Engineer: The target is a host attachment protein from Bacteroidota: MTRNMGIWIDGSKAVIIELNGDEAIIQEVLANVDYRERIPGEGKNAAGFGNQYFDMEHRKEHRIQDQRKHFLDNVRTHALSADQLVVFGPAGTKTELEKMFRLDHIMAGKLLAVHTAPVMTHNQMTAWIRKYFKNTHVEL

The starting nanobody, numbered sequentially along its chain, is: EVQLVESGGGLVQTGDSLRLSCAASGSDISGLLMAWFRQAPGKQRELVARVGASGNTKYADFAKVRFTISRDTAKQTVYLQMSSLRPEDTAVYYCAVVEIFDLYWGQGTQVTVSS

Folding the sequences together gives this model.
């Protein structure tokens, strides 16, 4: 039996829905990306002020990129069981996932499409995925 | 709104090859599932081949050996290379894009294979 999967994804989470016959198995992967700046200390003098701000911006950017990579790697891990998959969502995170999957020999063979889609409930996501794979059924 | 225009059909003889093209405009098809279907007179429209966002392909059994689907993302174009054509391949060939809930079709291109 072909394992069909849909991944709804935005900047905060991915909802992974595997169709298994009449059942749907739903898993949620949280991004846990902290965009807030963290201040390491206080009482600093004016002489180091400018360099300290540049260093903080650099560390913040690296931390955010690492957290996003970890999030997308987790999504990949949950998607390994799929034979065919579609990715959908409202924002640019789906495009990041698409790029990662296209460069991944295993995942590239599974990826059918990437679609723009709004924020929706788990029931709406499941219905969209069932209809999508019904429409793409290619066996005679 | 995506628009699909097929071309490359015609009258050919048994054993010939033919390359069909499907040009997309109005929307970016790079991340979408694309397909070729065909419909012979008096028959239902049937899938020939499909190609996914990453270039992954799947074929109907009658097409696995003789037909090749491909896409050129930069040109927004999908191809069907048909070889060793037979009279039973005579049909209107349609390009389709798979949206979330709908298939969108081109107008079709006629392929006629004579004995």
């Amino acid at each position: 039996m072909t394992r069909n999967m849909g991944i709804w994804i935005d900047g905060s989470k991915a909802v992974i829905i595997e169709l298994n016959g009449d059942e749907a198995i739903i898993q949620e992967v949280l991004a846990n990306v902290d965009y807030r700046e963290r201040i390491p200390g206080e009482g600093k003098n004016a002489a180091g002020f400018g360099n300290q701000y540049f260093d903080m911006e650099h560390r913040k950017e690296h931390r955010i990129q690492d957290q996003r990579k970890h999030f997308l790697d987790n999504v990949r891990t949950h998607a390994l069981s799929a034979d065919q998959l579609v990715v959908f969502g409202p924002a640019g995170t789906k495009t990041e996932l698409e790029k990662m999957f296209r460069l991944d020999h295993i995942m590239a063979g599974k990826l059918l499409a990437v679609h723009t889609a709004p924020v929706m409930t788990h029931n709406q996501m499941t219905a969209w995925i069932r209809k999508y794979f019904k429409n793409t059924h290619v066996e005679l | 709104e995506v628009q699909l225009v097929e071309s490359g059909g015609g009258l050919v003889q048994t054993g010939d090859s033919l390359r069909l093209s499907c040009a997309a405009s109005g929307s970016d098809i790079s991340g979408l599932l694309m397909a070729w279907f065909r419909q012979a007179p008096g028959k239902q429209r049937e899938l020939v081949a499909r190609v996914g966002a990453s270039g992954n392909t799947k074929y109907a059994d009658f097409a696995k050996v003789r037909f090749t689907i491909s896409r050129d993302t930069a040109k927004q174009t999908v191809y069907l290379q048909m070889s060793s054509l037979r009279p039973e391949d005579t049909a209107v060939y349609y390009c389709a894009v798979v949206e979330i809930f709908d298939l969108y079709w081109g107008q079709g291109t006629q392929v006629t294979v004579s004995s």

Analyst: All structures and binding effects here are computed predictions, and none is an experimental measurement.

Engineer: What does G52L, in the binder's CDR2, do?

Analyst: Predicted binding is reduced. G52 only grazes target L111 and L112, whereas leucine rests on G109 and L111. Despite some new contacts nearby, binder R50 and N56 lose hydrogen bonds to target Q84 and G109. The bulk probably displaces its neighbors, so the starting design remains the parent.

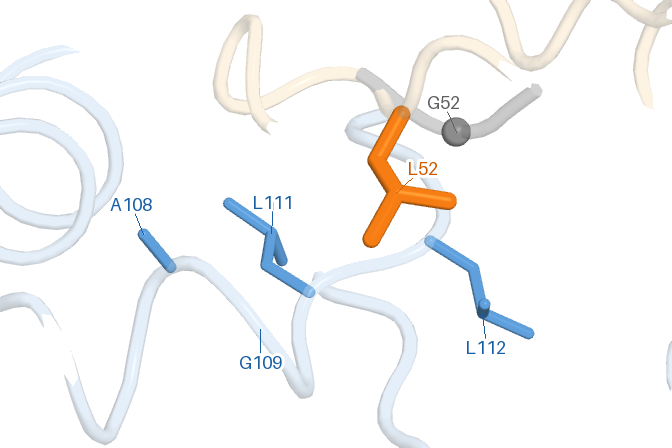
G52L near target G109, L111 and L112, with the old side chain gray, the new one orange and target residues blue. Dashes in these pictures mark polar contacts in a single prediction; some don't hold up in repeat predictions, and the text doesn't count them.

Engineer: And V98L with I100V, both in CDR3?

Analyst: The pair is predicted to be beneficial and becomes the parent. Position 98 still lies against target Y132 and T136, and position 100 against H115 and W128. Binder F101 gains target Y132, though binder L32 and N56 give up contacts. Redistributing hydrophobic bulk may seat the loop better, but neither change can be credited alone.

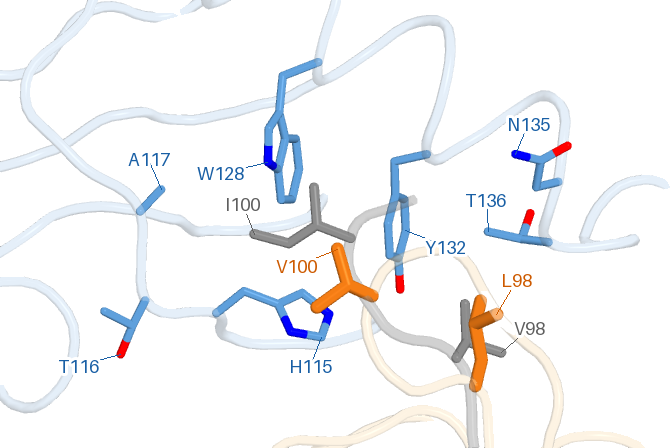
V98L and I100V beside target H115, W128, Y132 and T136.

Engineer: How does S54E with V100F compare?

Analyst: Computed binding goes down sharply, and the parent stays. CDR2's S54 sits against target A108, and V100 against H115 and W128. The mutant has no reliable docked position, so I can't tell whether the added charge or the large ring is responsible.

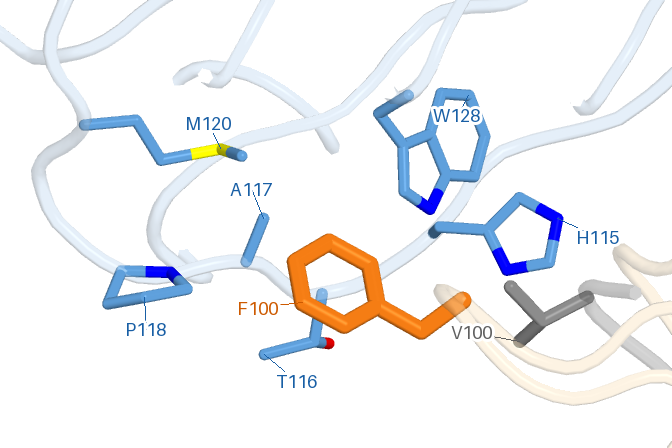
V100F near target H115, P118, M120 and W128.

Engineer: What about S54N with V100I?

Analyst: This is predicted to be strongly deleterious. The parent's contacts with target A108, H115 and W128 give way to an uncertain placement. Isoleucine occupied position 100 in the starting design, which casts suspicion on asparagine, although it may fit differently beside binder L98.

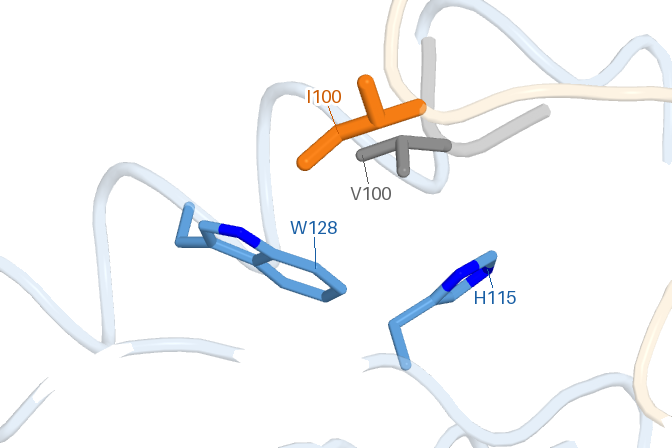
V100I laid onto the parent's pose, beside target H115 and W128.

Engineer: Take L33F alone, in CDR1.

Analyst: Predicted binding is greatly reduced. Both side chains touch target V138, and binder S54 even gains a hydrogen bond to A108's backbone. The contacts don't explain the loss; possibly the rigid ring fits this space less well than leucine.

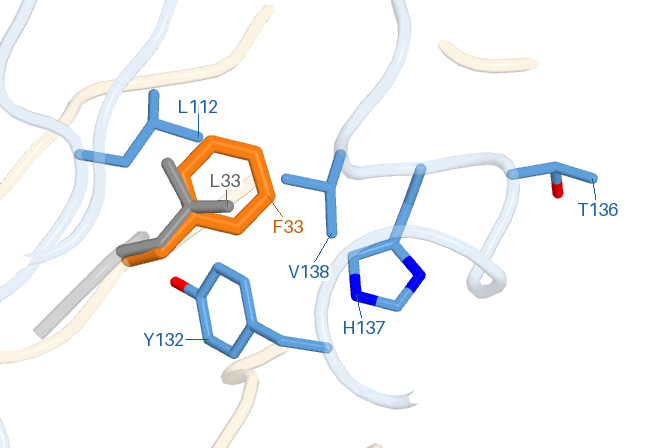
L33F among target L112, Y132, T136 and V138.

Engineer: What happens with Y59N in CDR2 and F101Y in CDR3?

Analyst: Together they are computed to be unfavorable. Position 59 hardly reaches target L140 either way. Tyrosine at 101 keeps target W128 and K131 but loses Y132. Its hydroxyl may shift the ring, though Y59N could also contribute.

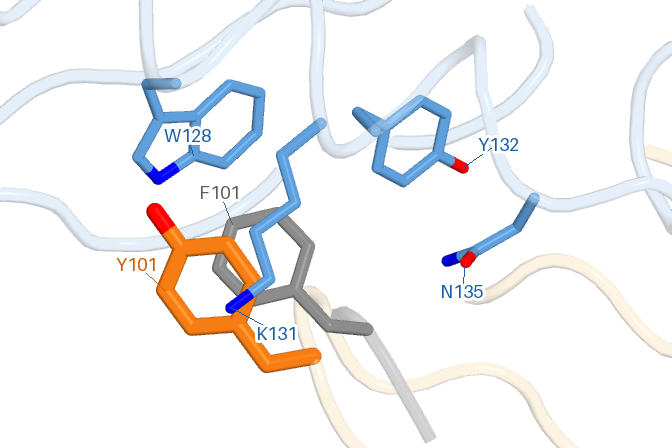
F101Y beside target W128, K131, Y132 and N135.

Engineer: And L33H combined with G52S?

Analyst: Computed binding drops steeply. In the parent, L33 meets target V138 and G52 skims L111 and L112; the mutant cannot be placed with confidence. Polar groups may suit these hydrophobic surroundings poorly, but the two effects can't be separated.

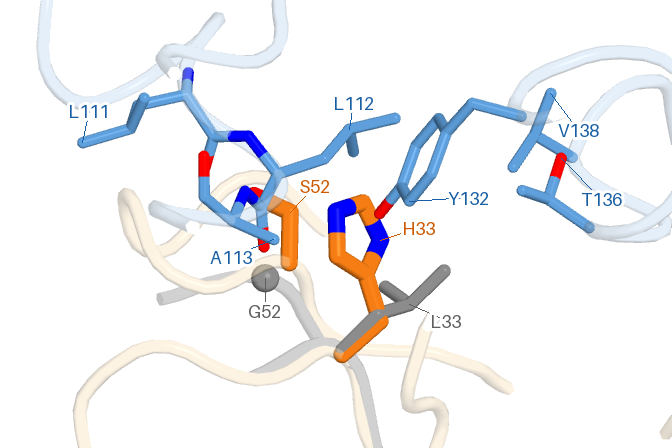
L33H and G52S laid onto the parent's pose, near target L111, L112 and V138.

Engineer: How about S54A with E99L in CDR3?

Analyst: Predicted binding is greatly improved, making this the parent. Alanine keeps serine's contact with target A108 and adds L111, which binder A53 also packs against. A methyl group plausibly suits that nonpolar patch. Position 99 has no persistent target contact before or after, yet removing its charge could matter indirectly, so the credit is shared.

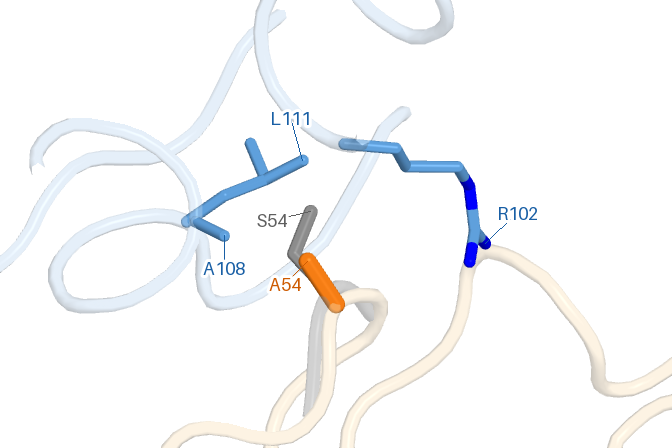
S54A beside target R102, A108 and L111.

Engineer: What do A53D in CDR2 and V100Q do?

Analyst: They are computed to be highly unfavorable. A53's backbone hydrogen-bonds to target R102, L111 and L112, while V100 leans on H115 and W128. No dependable arrangement emerges for the mutant. Both changes put polar groups into close-packed sites, where shedding water may be costly.

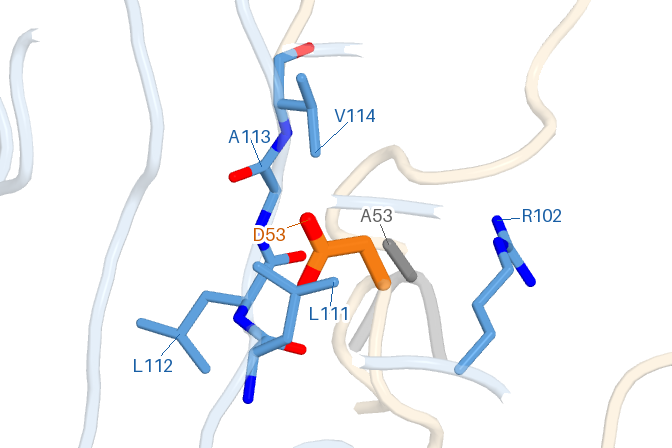
A53D laid onto the parent's pose, near target R102, L111 and L112.

Engineer: Consider G31S in CDR1 with L103N in CDR3.

Analyst: Predicted binding is essentially unchanged, so neither is carried forward. Serine keeps glycine's backbone hydrogen bond with target V114 and adds a bond to E98. Asparagine gives up leucine's contact with target H137 and only brushes N135. Binder V100 gains contacts while A53, A54 and L98 lose some, so gains and losses may cancel.

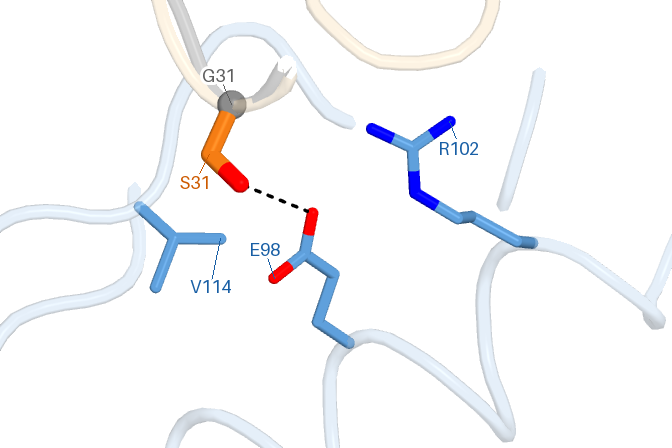
G31S near target E98, R102 and V114.

Engineer: And G31A with L33Y?

Analyst: The mutant is predicted to be strongly deleterious. Alanine retains the backbone bond to target V114 and also packs there. Tyrosine trades target V138 for T136, and binder L103 loses H137. Given L33F, I suspect the aromatic ring at 33.

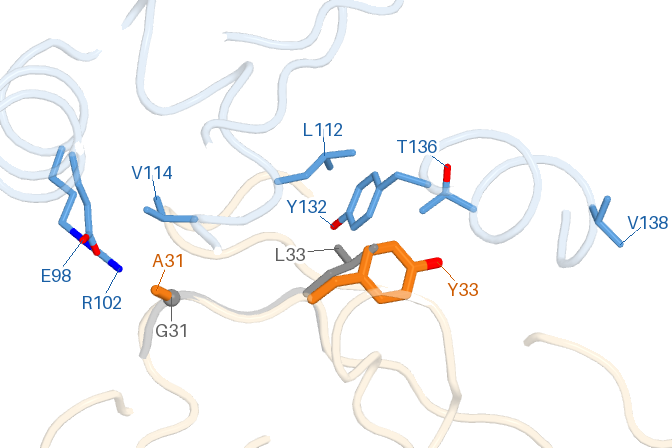
G31A and L33Y near target V114, T136 and V138.

Engineer: What comes of V100I with L103I?

Analyst: Computed binding goes down a long way. I100 adds target Y132 to H115 and W128, but I103 leaves H137, as does the binder's framework residue F37. Binder A53 and A54 also lose contacts with target L111. Small differences in side-chain shape may shift the whole binder.

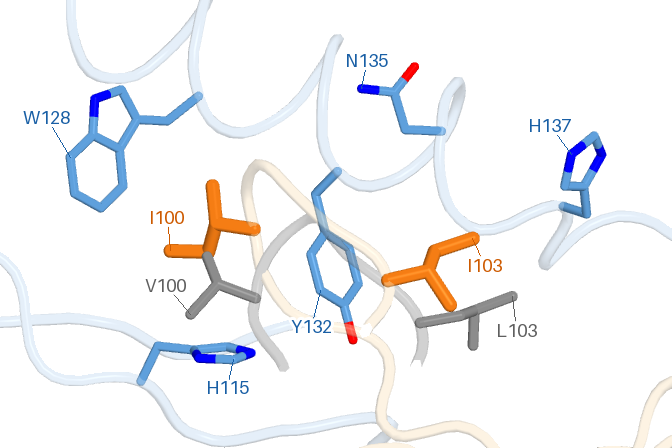
V100I and L103I beside target H115, W128, Y132 and H137.

Engineer: How do A53W and N56F fare in CDR2?

Analyst: Predicted binding is much reduced. Tryptophan reaches target E98 and lies on R102, while phenylalanine extends position 56's contact from G109 to Q84 and L112. However, binder S30 and residue 53 lose their backbone bonds to target R102, and 53 loses its bond to L111. The rings seem to add surface at the expense of close backbone fit.

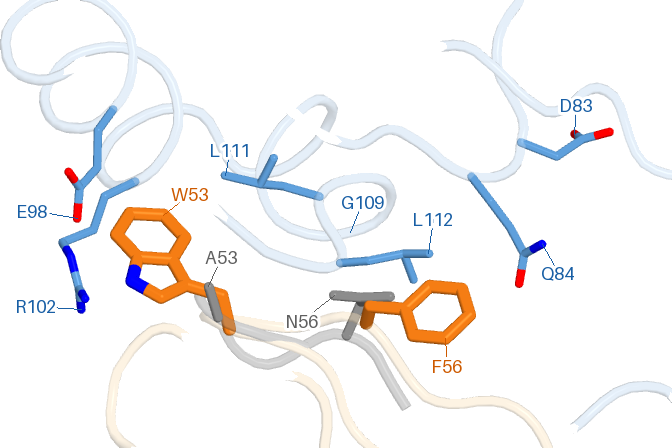
A53W and N56F near target Q84, E98, R102, G109 and L112.

Engineer: What about S30H and L33I in CDR1?

Analyst: These are computed to be very unfavorable. Histidine loses S30's backbone bond to target R102 and scarcely reaches it. Isoleucine keeps target V138 and adds L112, but binder A53 loses its hold on L111. Either change could be unsettling the adjacent CDR2.

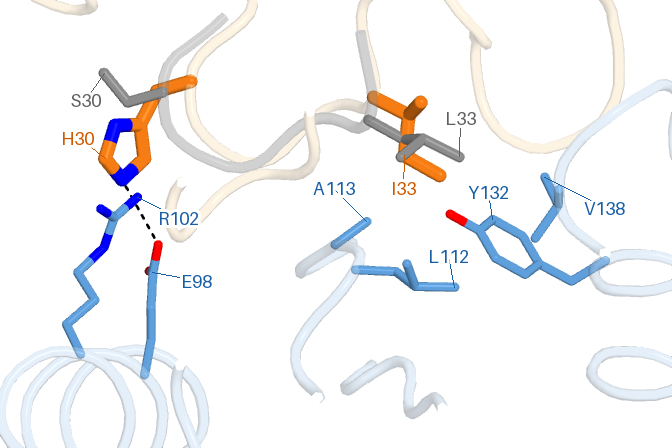
S30H and L33I near target E98, R102, L112 and V138.

Engineer: And A54Y with F101I?

Analyst: Computed binding goes down. Tyrosine leaves target A108, spreads across R102 and L111 through V114, and hydrogen-bonds to E98. Isoleucine preserves F101's contacts, and binder D102 gains a salt bridge to target K131. But binder S30, G31 and A53 lose backbone bonds to target R102 or V114, which may outweigh those gains.

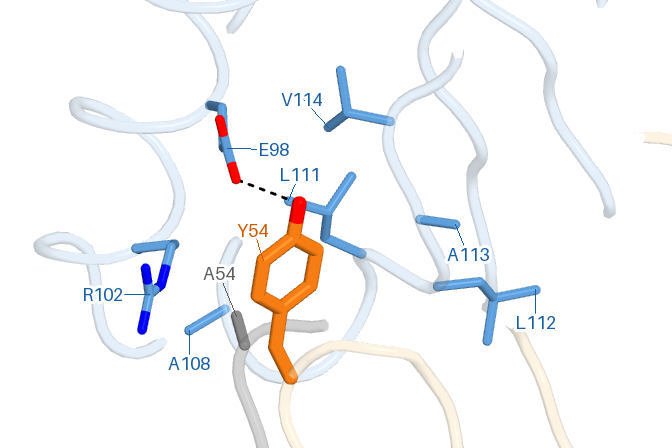
A54Y beside target E98, R102 and L111 through V114.

Engineer: What does G31S do by itself?

Analyst: It is predicted to be beneficial, and this mutant becomes the parent. Serine keeps the backbone bond with target V114, packs against that residue and hydrogen-bonds to E98, although binder K58 loses target L140. A small hydroxyl apparently reaches the carboxylate without disturbing the backbone. This also suggests that L103N offset the benefit earlier.

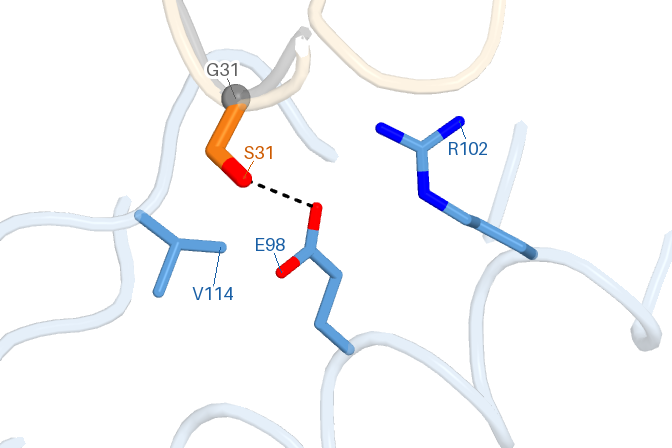
G31S beside target E98, R102 and V114.

Engineer: From there, how does S31R with L32I compare?

Analyst: Predicted binding is severely reduced. Arginine keeps target V114, forms a salt bridge with E98 and hydrogen-bonds to T95. Position 32 touches the target only lightly either way. Binder R71 now approaches target R102, so repulsion may contribute, as might isoleucine's effect on loop shape.

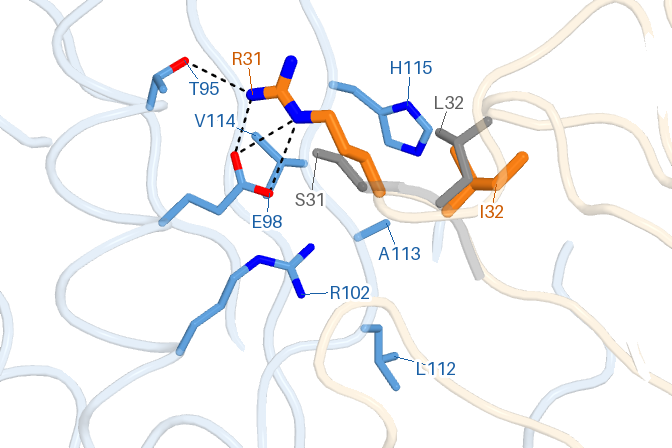
S31R and L32I near target T95, E98, R102 and V114.

Engineer: And S31R with V100F?

Analyst: The combination is predicted to be deleterious, and the parent stands. Arginine again pairs with target E98, while phenylalanine reaches beyond H115 and W128 to F88, A117, P118 and M120. Meanwhile binder F101 loses target W128, and A53 and A54 lose their packing against L111. The larger side chains may be displacing established contacts.

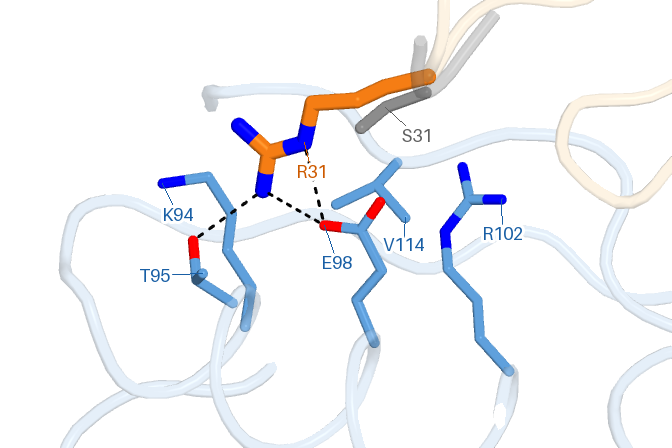
S31R near target K94, T95, E98 and V114.

Engineer: Which design comes out best overall?

Analyst: The one carrying G31S, S54A, V98L, E99L and I100V. Its predicted binding is greatly improved over the start, and its interface is modelled with confidence.

Its sequence is: EVQLVESGGGLVQTGDSLRLSCAASGSDISSLLMAWFRQAPGKQRELVARVGAAGNTKYADFAKVRFTISRDTAKQTVYLQMSSLRPEDTAVYYCAVLLVFDLYWGQGTQVTVSS

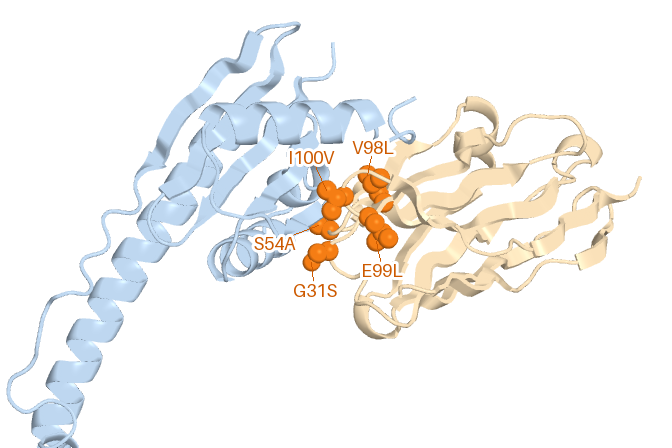
The final complex, with the target pale blue, the binder pale orange and side chains that differ from the start as orange spheres.

Engineer: So what does this target want from a binder?

Analyst: The predictions favor compact side chains that let the backbones meet. Binder S31 and A53 hydrogen-bond through their backbones to target V114 and L112, while S30 and A53 hold R102. Serine at 31 adds a bond to target E98, glycine is preferred over leucine at 52, and alanine at 54 fits against A108 and L111.

Elsewhere they favor closely fitted hydrophobic groups. Binder L98, V100 and F101 cover target H115, W128, K131, Y132 and T136, and L103 meets H137. Target V138 is surrounded by binder L33, F37, L47 and R50, which also hydrogen-bonds to Q84. L99 comes with a large predicted gain, but its own role is unresolved.

The predictions argue against replacing L33, adding bulk or charge at 52 through 54, and using arginine at 31 or large or polar residues at 100, though most of that evidence comes from paired changes. Extra contacts, even salt bridges, tend to accompany lower predicted binding when existing backbone bonds or packing are lost.